# Side-chain changes in a nanobody against a HigA family antidote protein

The site on this bacterial addiction module antidote protein, of the HigA family, posed a mixed chemical problem. Nonpolar side chains lay among acidic ones, on helices and on a loop near the N-terminus, so a binder had to cover greasy surface while accommodating charged groups that ordinarily face water. All structures and binding outcomes described here were computed, not measured.

Target sequence: MEKLRNITPGEILLEEFLIPLEISQYRLSKDLEIPQTRVSEIIKGNRRISADTAVRLSAYFGNSAKFWLGLQDDYDIENEMSEKSNEVKRIIRIRKVKEKIKTANDEIF

Starting nanobody (VHH): QLQLVESGGGLVQAGGSMRLSCAASRNIGEFFIGWHRQAPGKQRELVAKILRSLAFYADSVKGRFTISRDNTKNTVYLQMNSLKVEDTAVYYCAAYDISSGSDYWGQGTQVTVSS

Here is the predicted structure of the unmutated complex.
């Protein structure tokens, strides 16, 4: 079954910032003082947004650096949850067992 | 800070359609807004999410459900078509503040699909 891919930070940058503001990738790379290949790789989803890039994007667009890093974190977490669903379920079971033991002890005391 | 109010749930026959609404108390332009669902005895699962105009769908609903938003009303919609009994669940609207990592949840709305 084909898995629907998550929204990348590069898609947000391109579709929600560059295109509406009519800023080319070349113009962005010049204004941010970073290589054009870094911009293109981020947009293609082949490069993560680093803290350095997030600070530069924040300064340029007037939003927070944590917005850009948060987009990256959301993407990474979603992919990890999809890949590791069985491991996460096992860890959840461990937590729920521990919660039952604590609840039983609280009722005694 | 951010309040979410769901509406539009109810009973529908299989093959039918239903539209859920999630009204936000303030601007949601920097939030992922998502719909999750929880069927009896199952874990809550993401159904769809949207940031600005970009949307993501779970495989089980792709092609049948559409998430959209009306920025003038701070409202996000889930249009559900070709409903199946398996879509029966409590549907929750959630907002994720990307910058802070905080999340906000509605109270949920029941969707029941009868055969």
């Amino acid at each position: 079954m084909e898995k629907l891919r998550n929204i990348t930070p590069g898609e947000i940058l391109l579709e929600e910032f560059l295109i509406p503001l009519e800023i080319s990738q070349y113009r962005l790379s010049k204004d941010l003082e970073i290589p054009q290949t870094r911009v293109s790789e981020i947009i293609k989803g082949n490069r993560r947004i680093s803290a350095d890039t997030a600070v530069r994007l924040s300064a340029y667009f007037g939003n927070s650096a944590k917005f850009w890093l948060g987009l990256q974190d959301d993407y990474d977490i979603e992919n990890e949850m999809s890949e590791k669903s069985n491991e996460v379920k096992r860890i959840i079971r461990i937590r729920k067992v521990k919660e039952k033991i604590k609840t039983a002890n609280d009722e005694i005391f | 800070q951010l309040q979410l109010v769901e509406s539009g749930g109810g009973l529908v026959q299989a093959g039918g359609s239903m539209r859920l609404s999630c009204a936000a108390s303030r601007n949601i332009g920097e939030f992922f807004i998502g719909w999750h669902r929880q069927a009896p005895g199952k874990q809550r699962e993401l159904v769809a999410k949207i940031l600005r105009s970009l949307a993501f769908y779970a495989d089980s609903v792709k092609g049948r459900f559409t998430i959209s938003r009306d920025n003038t009303k701070n409202t996000v919609y889930l249009q559900m078509n070709s409903l199946k009994v398996e879509d029966t669940a409590v549907y929750y609207c959630a907002a994720y503040d990307i910058s802070s990592g905080s999340d906000y949840w509605g109270q949920g709305t029941q969707v029941t699909v009868s055969s």

Numbering runs sequentially along each chain, without an antibody scheme. In the starting model, the binder's CDR2 loop lay along the target from Leu4 to Phe17, while CDR1 and CDR3 met the helix bearing target Phe67 and Leu71. Each variant was made from, and compared with, the parent sequence, meaning the best design at that point.

## p.Ile98Asn

Binder Ile98, in CDR3, rested against target Phe67, Gly70 and Leu71. Predicted binding worsened with p.Ile98Asn, and isoleucine stayed. The variant could not be placed reliably on the target, but a polar amide was plausibly a poor match for this nonpolar helical surface.

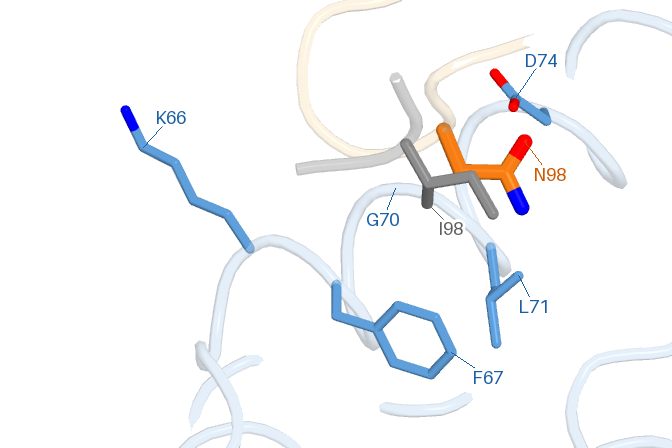
The p.Ile98Asn change, with the old side chain gray, the new one orange, and target Lys66, Phe67, Gly70, Leu71 and Asp74 blue. In every panel, a dashed line is a polar contact in that particular model; the description keeps to bonds found in a majority of the models.

## p.Glu30Gly

In CDR1, binder Glu30 lay against target Phe67. Following p.Glu30Gly, the nanobody was expected to bind less tightly, so the change was dropped. No dependable binding geometry emerged. Removing the side chain may have uncovered the aromatic ring and loosened the loop.

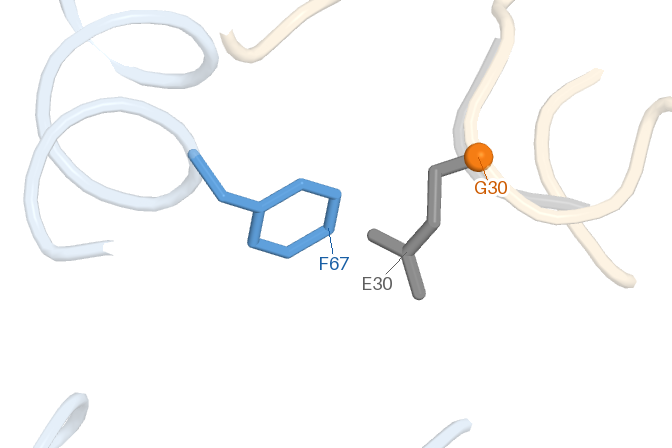
The p.Glu30Gly variant laid onto the earlier pose, beside target Phe67.

## p.Ala58Leu

Binder Ala58, in CDR2, had no consistent contact with the target. The p.Ala58Leu variant was predicted to bind more strongly and became the parent sequence. Leucine reached target Glu2, Lys3 and Leu4, and the backbones of binder Asp59 and Ser60 gained hydrogen bonds to Glu2. Binder Leu54 also met target Glu16, while binder Phe56 left Leu4. The longer nonpolar side chain probably filled a space beside the target's N-terminal loop.

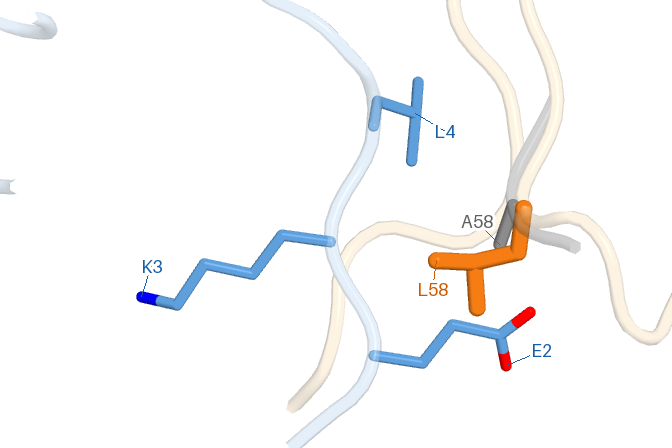
The p.Ala58Leu change near target Glu2, Lys3 and Leu4, with the old binder laid onto the new pose.

## p.Ser99Gly

Binder Ser99, in CDR3, touched target Lys66 and hydrogen-bonded to Ser64 and the Phe67 backbone. The binder was changed by p.Ser99Gly, and what followed was a predicted impairment, so serine remained. Glycine only grazed Lys66 and Phe67, and binder Phe56 lost target Arg5. Binder Glu45 no longer sat near the like charge of target Glu2, but losing the hydroxyl's bonds apparently mattered more.

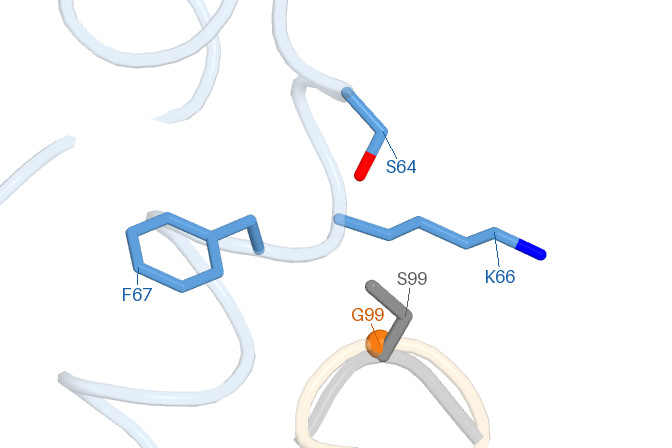
The p.Ser99Gly change beside target Ser64, Lys66 and Phe67.

## p.Ile98Gln

Binder Ile98 still covered target Phe67, Gly70 and Leu71. Modelled binding declined with p.Ile98Gln, which was set aside. Glutamine kept Gly70 and Leu71 but lost Phe67, suggesting that nonpolar contact with that ring mattered. Separation of binder Glu45 from target Glu2 did not compensate.

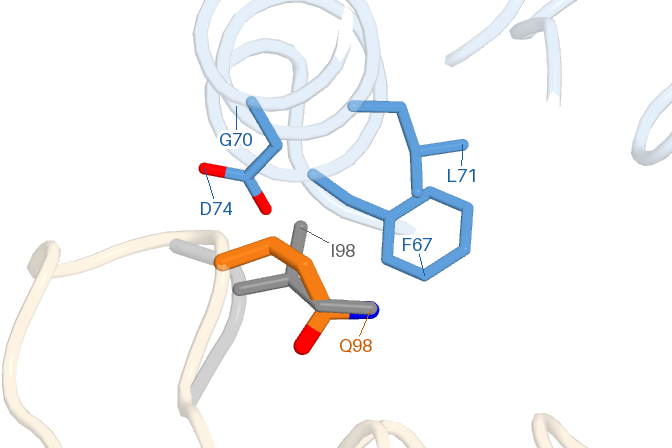
The p.Ile98Gln change with target Phe67, Gly70, Leu71 and Asp74.

## p.Leu58Tyr

Binder Leu58 nestled against target Glu2, Lys3 and Leu4. Following p.Leu58Tyr, the nanobody was predicted to bind far less tightly, and leucine was retained. The modelled arrangement was too uncertain to assign contacts. A long, rigid phenol may have been unable to fit where leucine did.

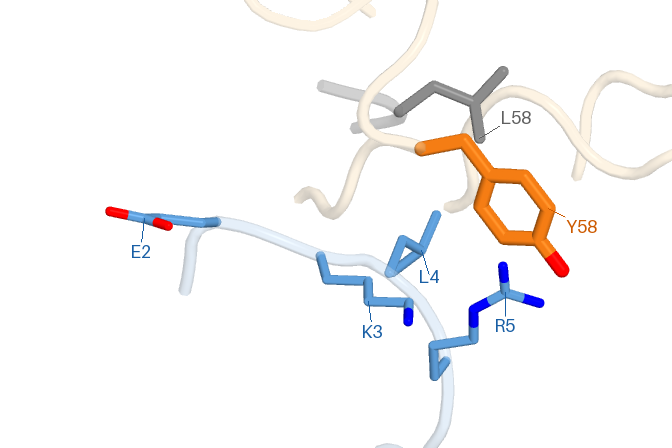
The p.Leu58Tyr change alongside target Glu2, Lys3, Leu4 and Arg5.

## p.Arg52Phe

Binder Arg52, in CDR2, leaned on target Glu16 and Phe17. The p.Arg52Phe variant showed stronger computed binding than the parent sequence and replaced it. Phenylalanine kept those neighbors and added target Phe67, although binder Tyr96 lost a hydrogen bond to target Asp74. Despite the nearby acid, this spot seemed better served by a ring that could join the target's aromatic side chains than by a positive charge.

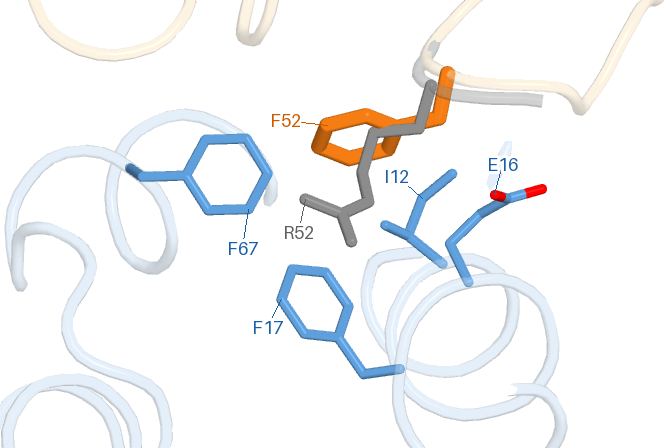
The p.Arg52Phe change among target Ile12, Glu16, Phe17 and Phe67.

## p.Leu58Gln

In the updated parent sequence, binder Leu58 spanned target Glu2, Lys3 and Leu4. The change to glutamine brought a predicted impairment and was not kept. Gln58 merely brushed Leu4, binder Ser60 lost its backbone bond to Glu2, and binder Lys49 lost target Ile7. Roughly similar bulk was apparently insufficient without leucine's shape and nonpolar tip.

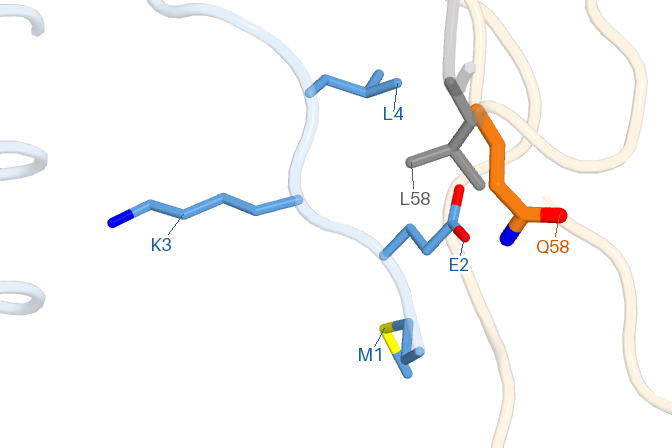
The p.Leu58Gln change near target Met1, Glu2, Lys3 and Leu4.

## p.Ser53Gly

Binder Ser53, in CDR2, formed a hydrogen bond to target Glu16. Predicted binding weakened with p.Ser53Gly, leaving the parent sequence in place. Glycine bonded to Glu16 through its backbone, and binder Tyr96 regained its bond to target Asp74. These probably could not replace a hydroxyl donating to the carboxylate, and added loop flexibility may have carried its own cost.

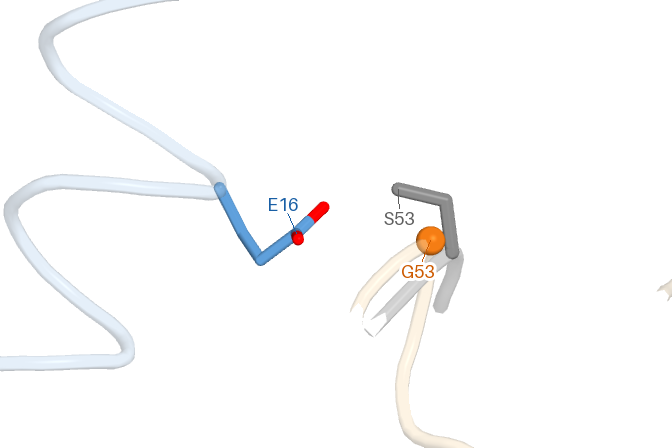
The p.Ser53Gly change next to target Glu16.

## p.Leu54Ile

Binder Leu54, in CDR2, touched target Glu11 and Glu16, and its backbone hydrogen-bonded to the latter. Following p.Leu54Ile, looser binding was expected, so leucine stayed. Isoleucine contacted target Ile7, Glu15 and Glu16 but lacked the backbone bond. Binder Phe56 gained target Leu4, while binder Lys49 lost Ile7. Branching closer to the main chain may have shifted the loop out of its bonding position.

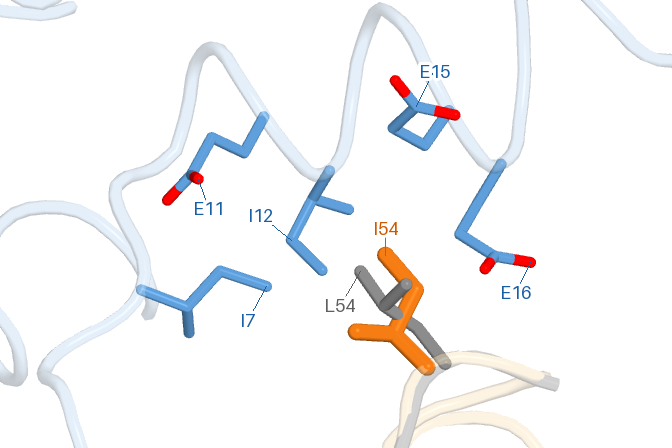
The p.Leu54Ile change with target Ile7, Glu11, Ile12, Glu15 and Glu16.

## p.Tyr57Arg

Binder Tyr57, in CDR2, made only glancing contact with target Leu4. The p.Tyr57Arg variant was predicted to bind more weakly than the parent sequence and was discarded. Arginine touched Leu4 just as lightly, so the contacts did not explain the result.

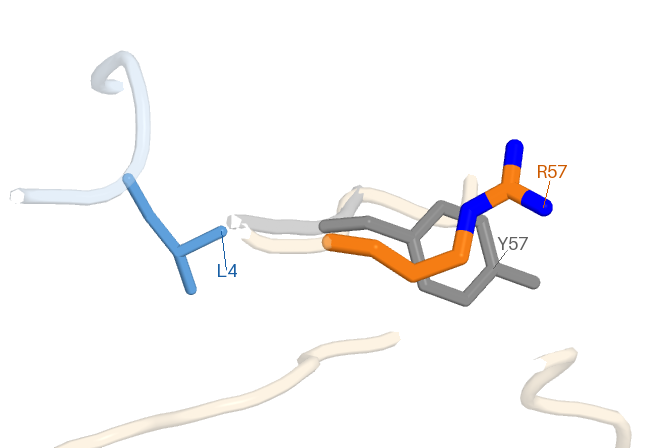
The p.Tyr57Arg change beside target Leu4.

## p.Glu30Asp

By this stage, binder Glu30 hydrogen-bonded to target Asn63 as well as touching Phe67. Shortening it through p.Glu30Asp impaired computed binding, and glutamate remained. Aspartate kept Phe67 but lost Asn63, and binder Ser99 lost its bonds to target Ser64 and the Phe67 backbone. Taken with the glycine variant, this suggested that the position needed glutamate's reach, for which charge alone was no substitute.

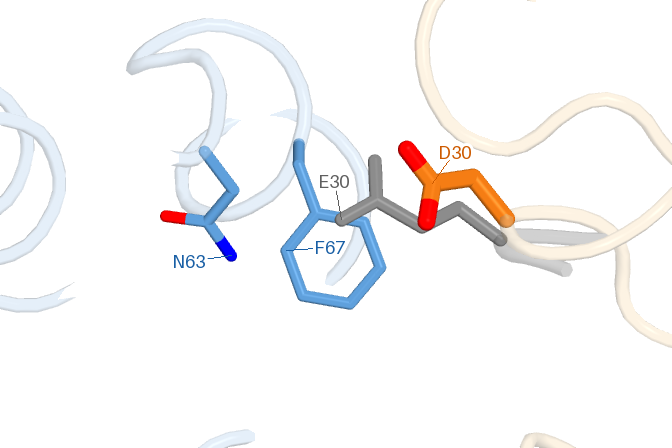
The p.Glu30Asp change near target Asn63 and Phe67.

## p.Leu58Lys

The target neighbors of binder Leu58 were acidic Glu2, basic Lys3 and nonpolar Leu4. Modelled binding worsened greatly with p.Leu58Lys, which was rejected. Lysine formed a salt bridge with Glu2, and binder Tyr96 bonded to target Asp74, but leucine's close fit along the loop was gone. An ion pair competing with water probably repaid little of that loss.

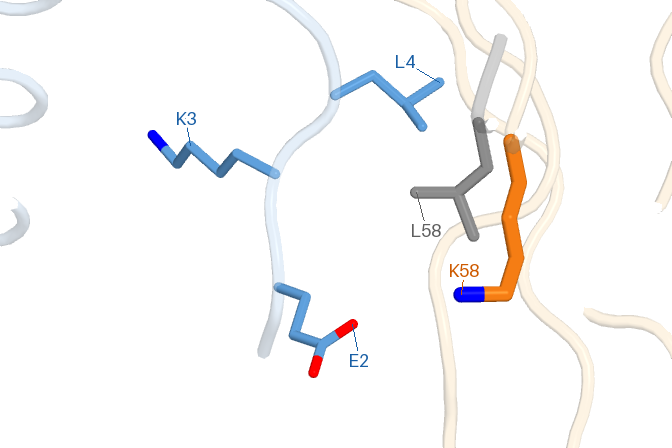
The p.Leu58Lys change with target Glu2, Lys3 and Leu4.

## p.Ile98Arg

Binder Ile98 sat on the helical patch formed by target Phe67, Gly70 and Leu71. Following p.Ile98Arg, the nanobody was expected to bind much less tightly, and the parent sequence stood. No trustworthy placement was obtained. A long, charged side chain would be costly to bury here, consistent with the milder setbacks from asparagine and glutamine.

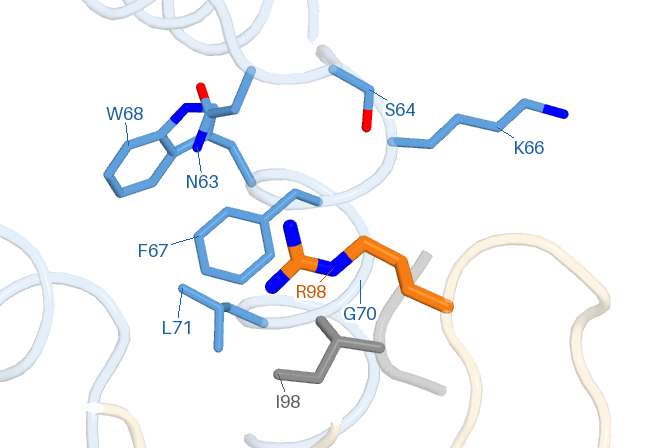
The p.Ile98Arg variant laid onto the earlier pose, with target residues including Lys66, Phe67, Gly70 and Leu71.

## p.Tyr96Arg

Binder Tyr96, in CDR3, lay against target Asp74 without a hydrogen bond. The p.Tyr96Arg variant had stronger predicted binding and was carried forward as the parent sequence. Arginine preserved the contact and added a salt bridge to Asp74. The gain likely came from pairing opposite charges without giving up existing contacts.

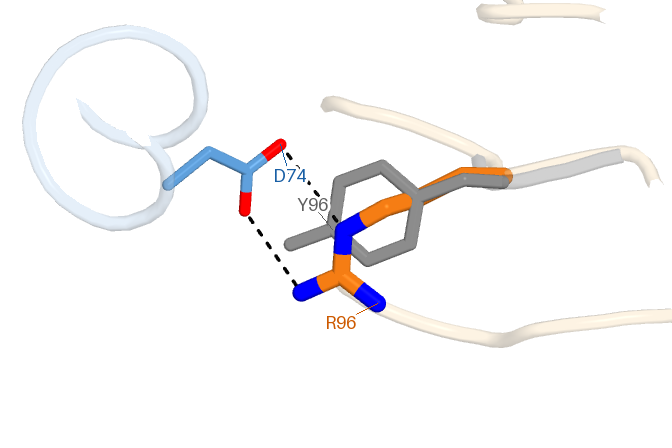
The p.Tyr96Arg change next to target Asp74.

## p.Phe56Leu

Binder Phe56, in CDR2, rested on target Ile7. The binder was changed by p.Phe56Leu, with essentially no net effect on predicted binding, and phenylalanine was kept. Leucine touched target Arg5 and Ile7. Binder Phe52 gained target Ile12, binder Leu54 exchanged target Glu16 for Ile7 and Glu11, and binder Arg96 fitted less closely against target Asp74. These shifts seemingly balanced, with either nonpolar side chain able to cover Ile7.

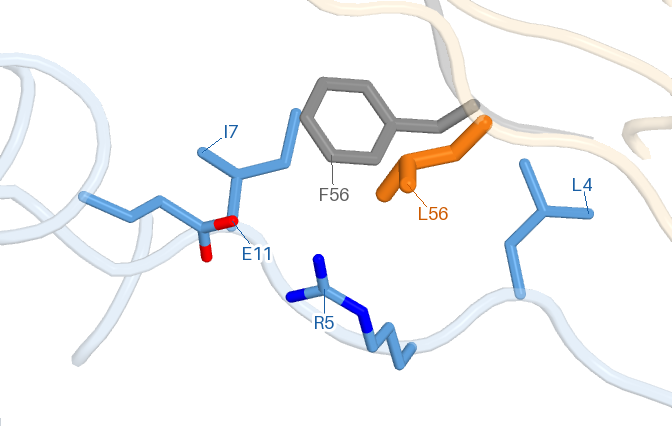
The p.Phe56Leu change among target Leu4, Arg5, Ile7 and Glu11.

## p.Leu54Tyr

Binder Leu54 now contacted target Glu15 and Glu16, retaining its backbone bond to Glu16. Computed binding fell sharply with p.Leu54Tyr, which was not adopted. Tyrosine met target Ile7, Glu11 and Glu15 but lost Glu16. Binder Phe52 and Phe56 gained target Ile12 and Leu4, respectively, while binder Lys49 and Arg96 lost close contact with target Ile7 and Asp74. As with isoleucine, a different shape probably displaced the backbone from Glu16.

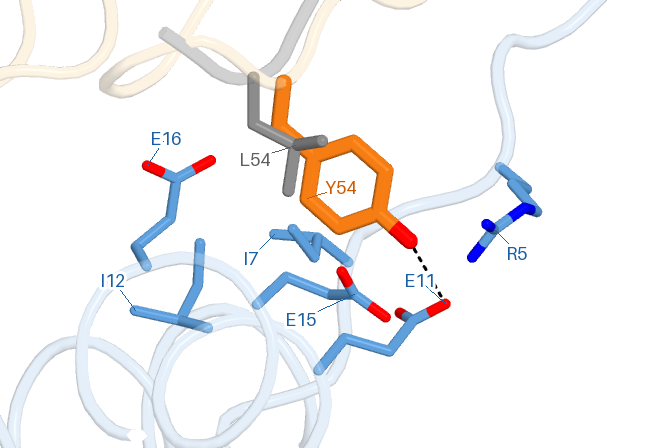
The p.Leu54Tyr change with target Arg5, Ile7, Glu11, Ile12, Glu15 and Glu16.

## p.Leu58His

Binder Leu58 continued to lie along target Glu2, Lys3 and Leu4. Following p.Leu58His, the nanobody was predicted to bind less tightly, so leucine remained. Histidine only skimmed Glu2 and Leu4. Backbone bonds from binder Asp59 and Ser60 to Glu2 disappeared, as did that from binder Leu54 to target Glu16, although binder Phe52 gained target Ile12. The flat, polar ring presumably seated the target's loop poorly.

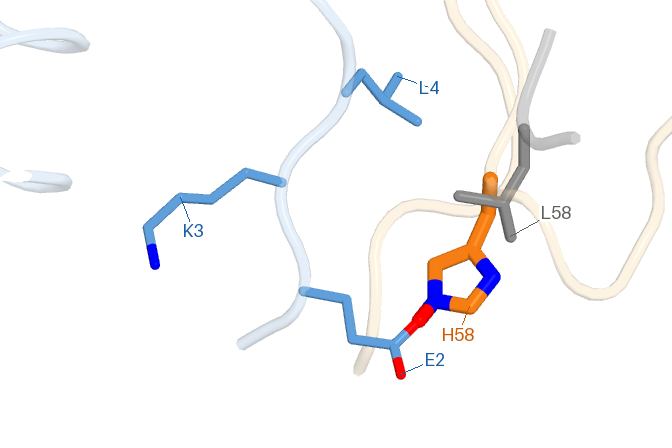
The p.Leu58His change beside target Glu2, Lys3 and Leu4.

## p.Leu58Phe

This change put a nonpolar ring where binder Leu58 met target Glu2, Lys3 and Leu4. The p.Leu58Phe variant showed weaker modelled binding than the parent sequence and was dropped. Phenylalanine scarcely reached Leu4, and binder Asp59 and Ser60 lost their hydrogen bonds to Glu2. A new salt bridge from binder Lys49 to target Glu78 did not make up the difference. Shape therefore appeared to matter alongside hydrophobicity.

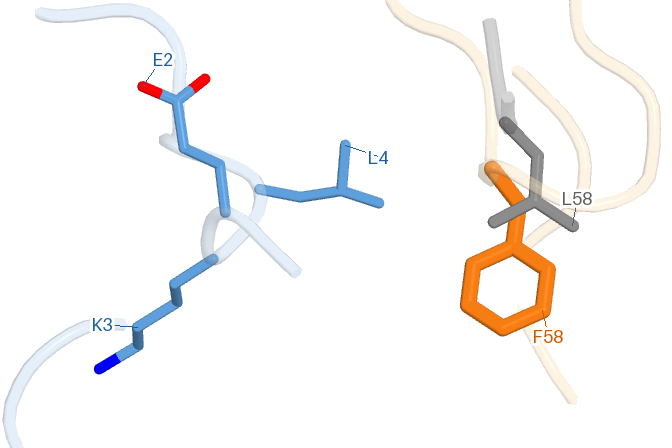
The p.Leu58Phe change near target Glu2, Lys3 and Leu4.

## The design combining p.Ala58Leu, p.Arg52Phe and p.Tyr96Arg

The best design in the series carried these three changes. It was predicted to bind far better than the starting nanobody, and its interface was modelled with confidence.

Final sequence: QLQLVESGGGLVQAGGSMRLSCAASRNIGEFFIGWHRQAPGKQRELVAKILFSLAFYLDSVKGRFTISRDNTKNTVYLQMNSLKVEDTAVYYCAARDISSGSDYWGQGTQVTVSS

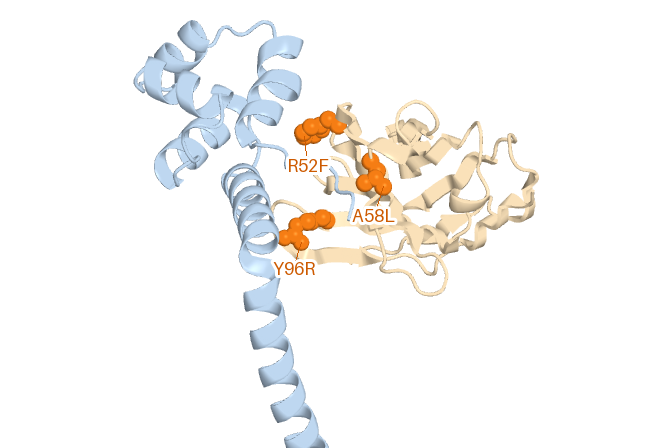
The whole final complex, with the target pale blue, the binder pale orange and side chains differing from the start as orange spheres.

The predictions favored well-fitted nonpolar side chains at the main contact points: binder Leu58 along target Glu2 to Leu4, binder Phe52 against target Phe17 and Phe67, and binder Ile98 over target Phe67, Gly70 and Leu71. Binder position 54 preferred leucine, with its backbone bonded to target Glu16, whereas position 56 accepted phenylalanine or leucine over target Ile7.

Around these, the models favored polar groups with the reach to meet a specific partner. Binder Glu30 bonded to target Asn63, binder Ser53 to target Glu16, and binder Ser99 to target Ser64 and the Phe67 backbone. Binder Arg96 paired with target Asp74, and framework residues Asp59 and Ser60 held target Glu2.

On the binder, the predictions argued against polar or charged residues at 98, rings or polar tips at 58, isoleucine or tyrosine at 54, and shortening at 30, 53 or 99. Arginine at 57 was also disfavored, for no evident reason. A new salt bridge to this acidic surface accompanied better predicted binding where the existing close fit was preserved, and worse where that fit was lost.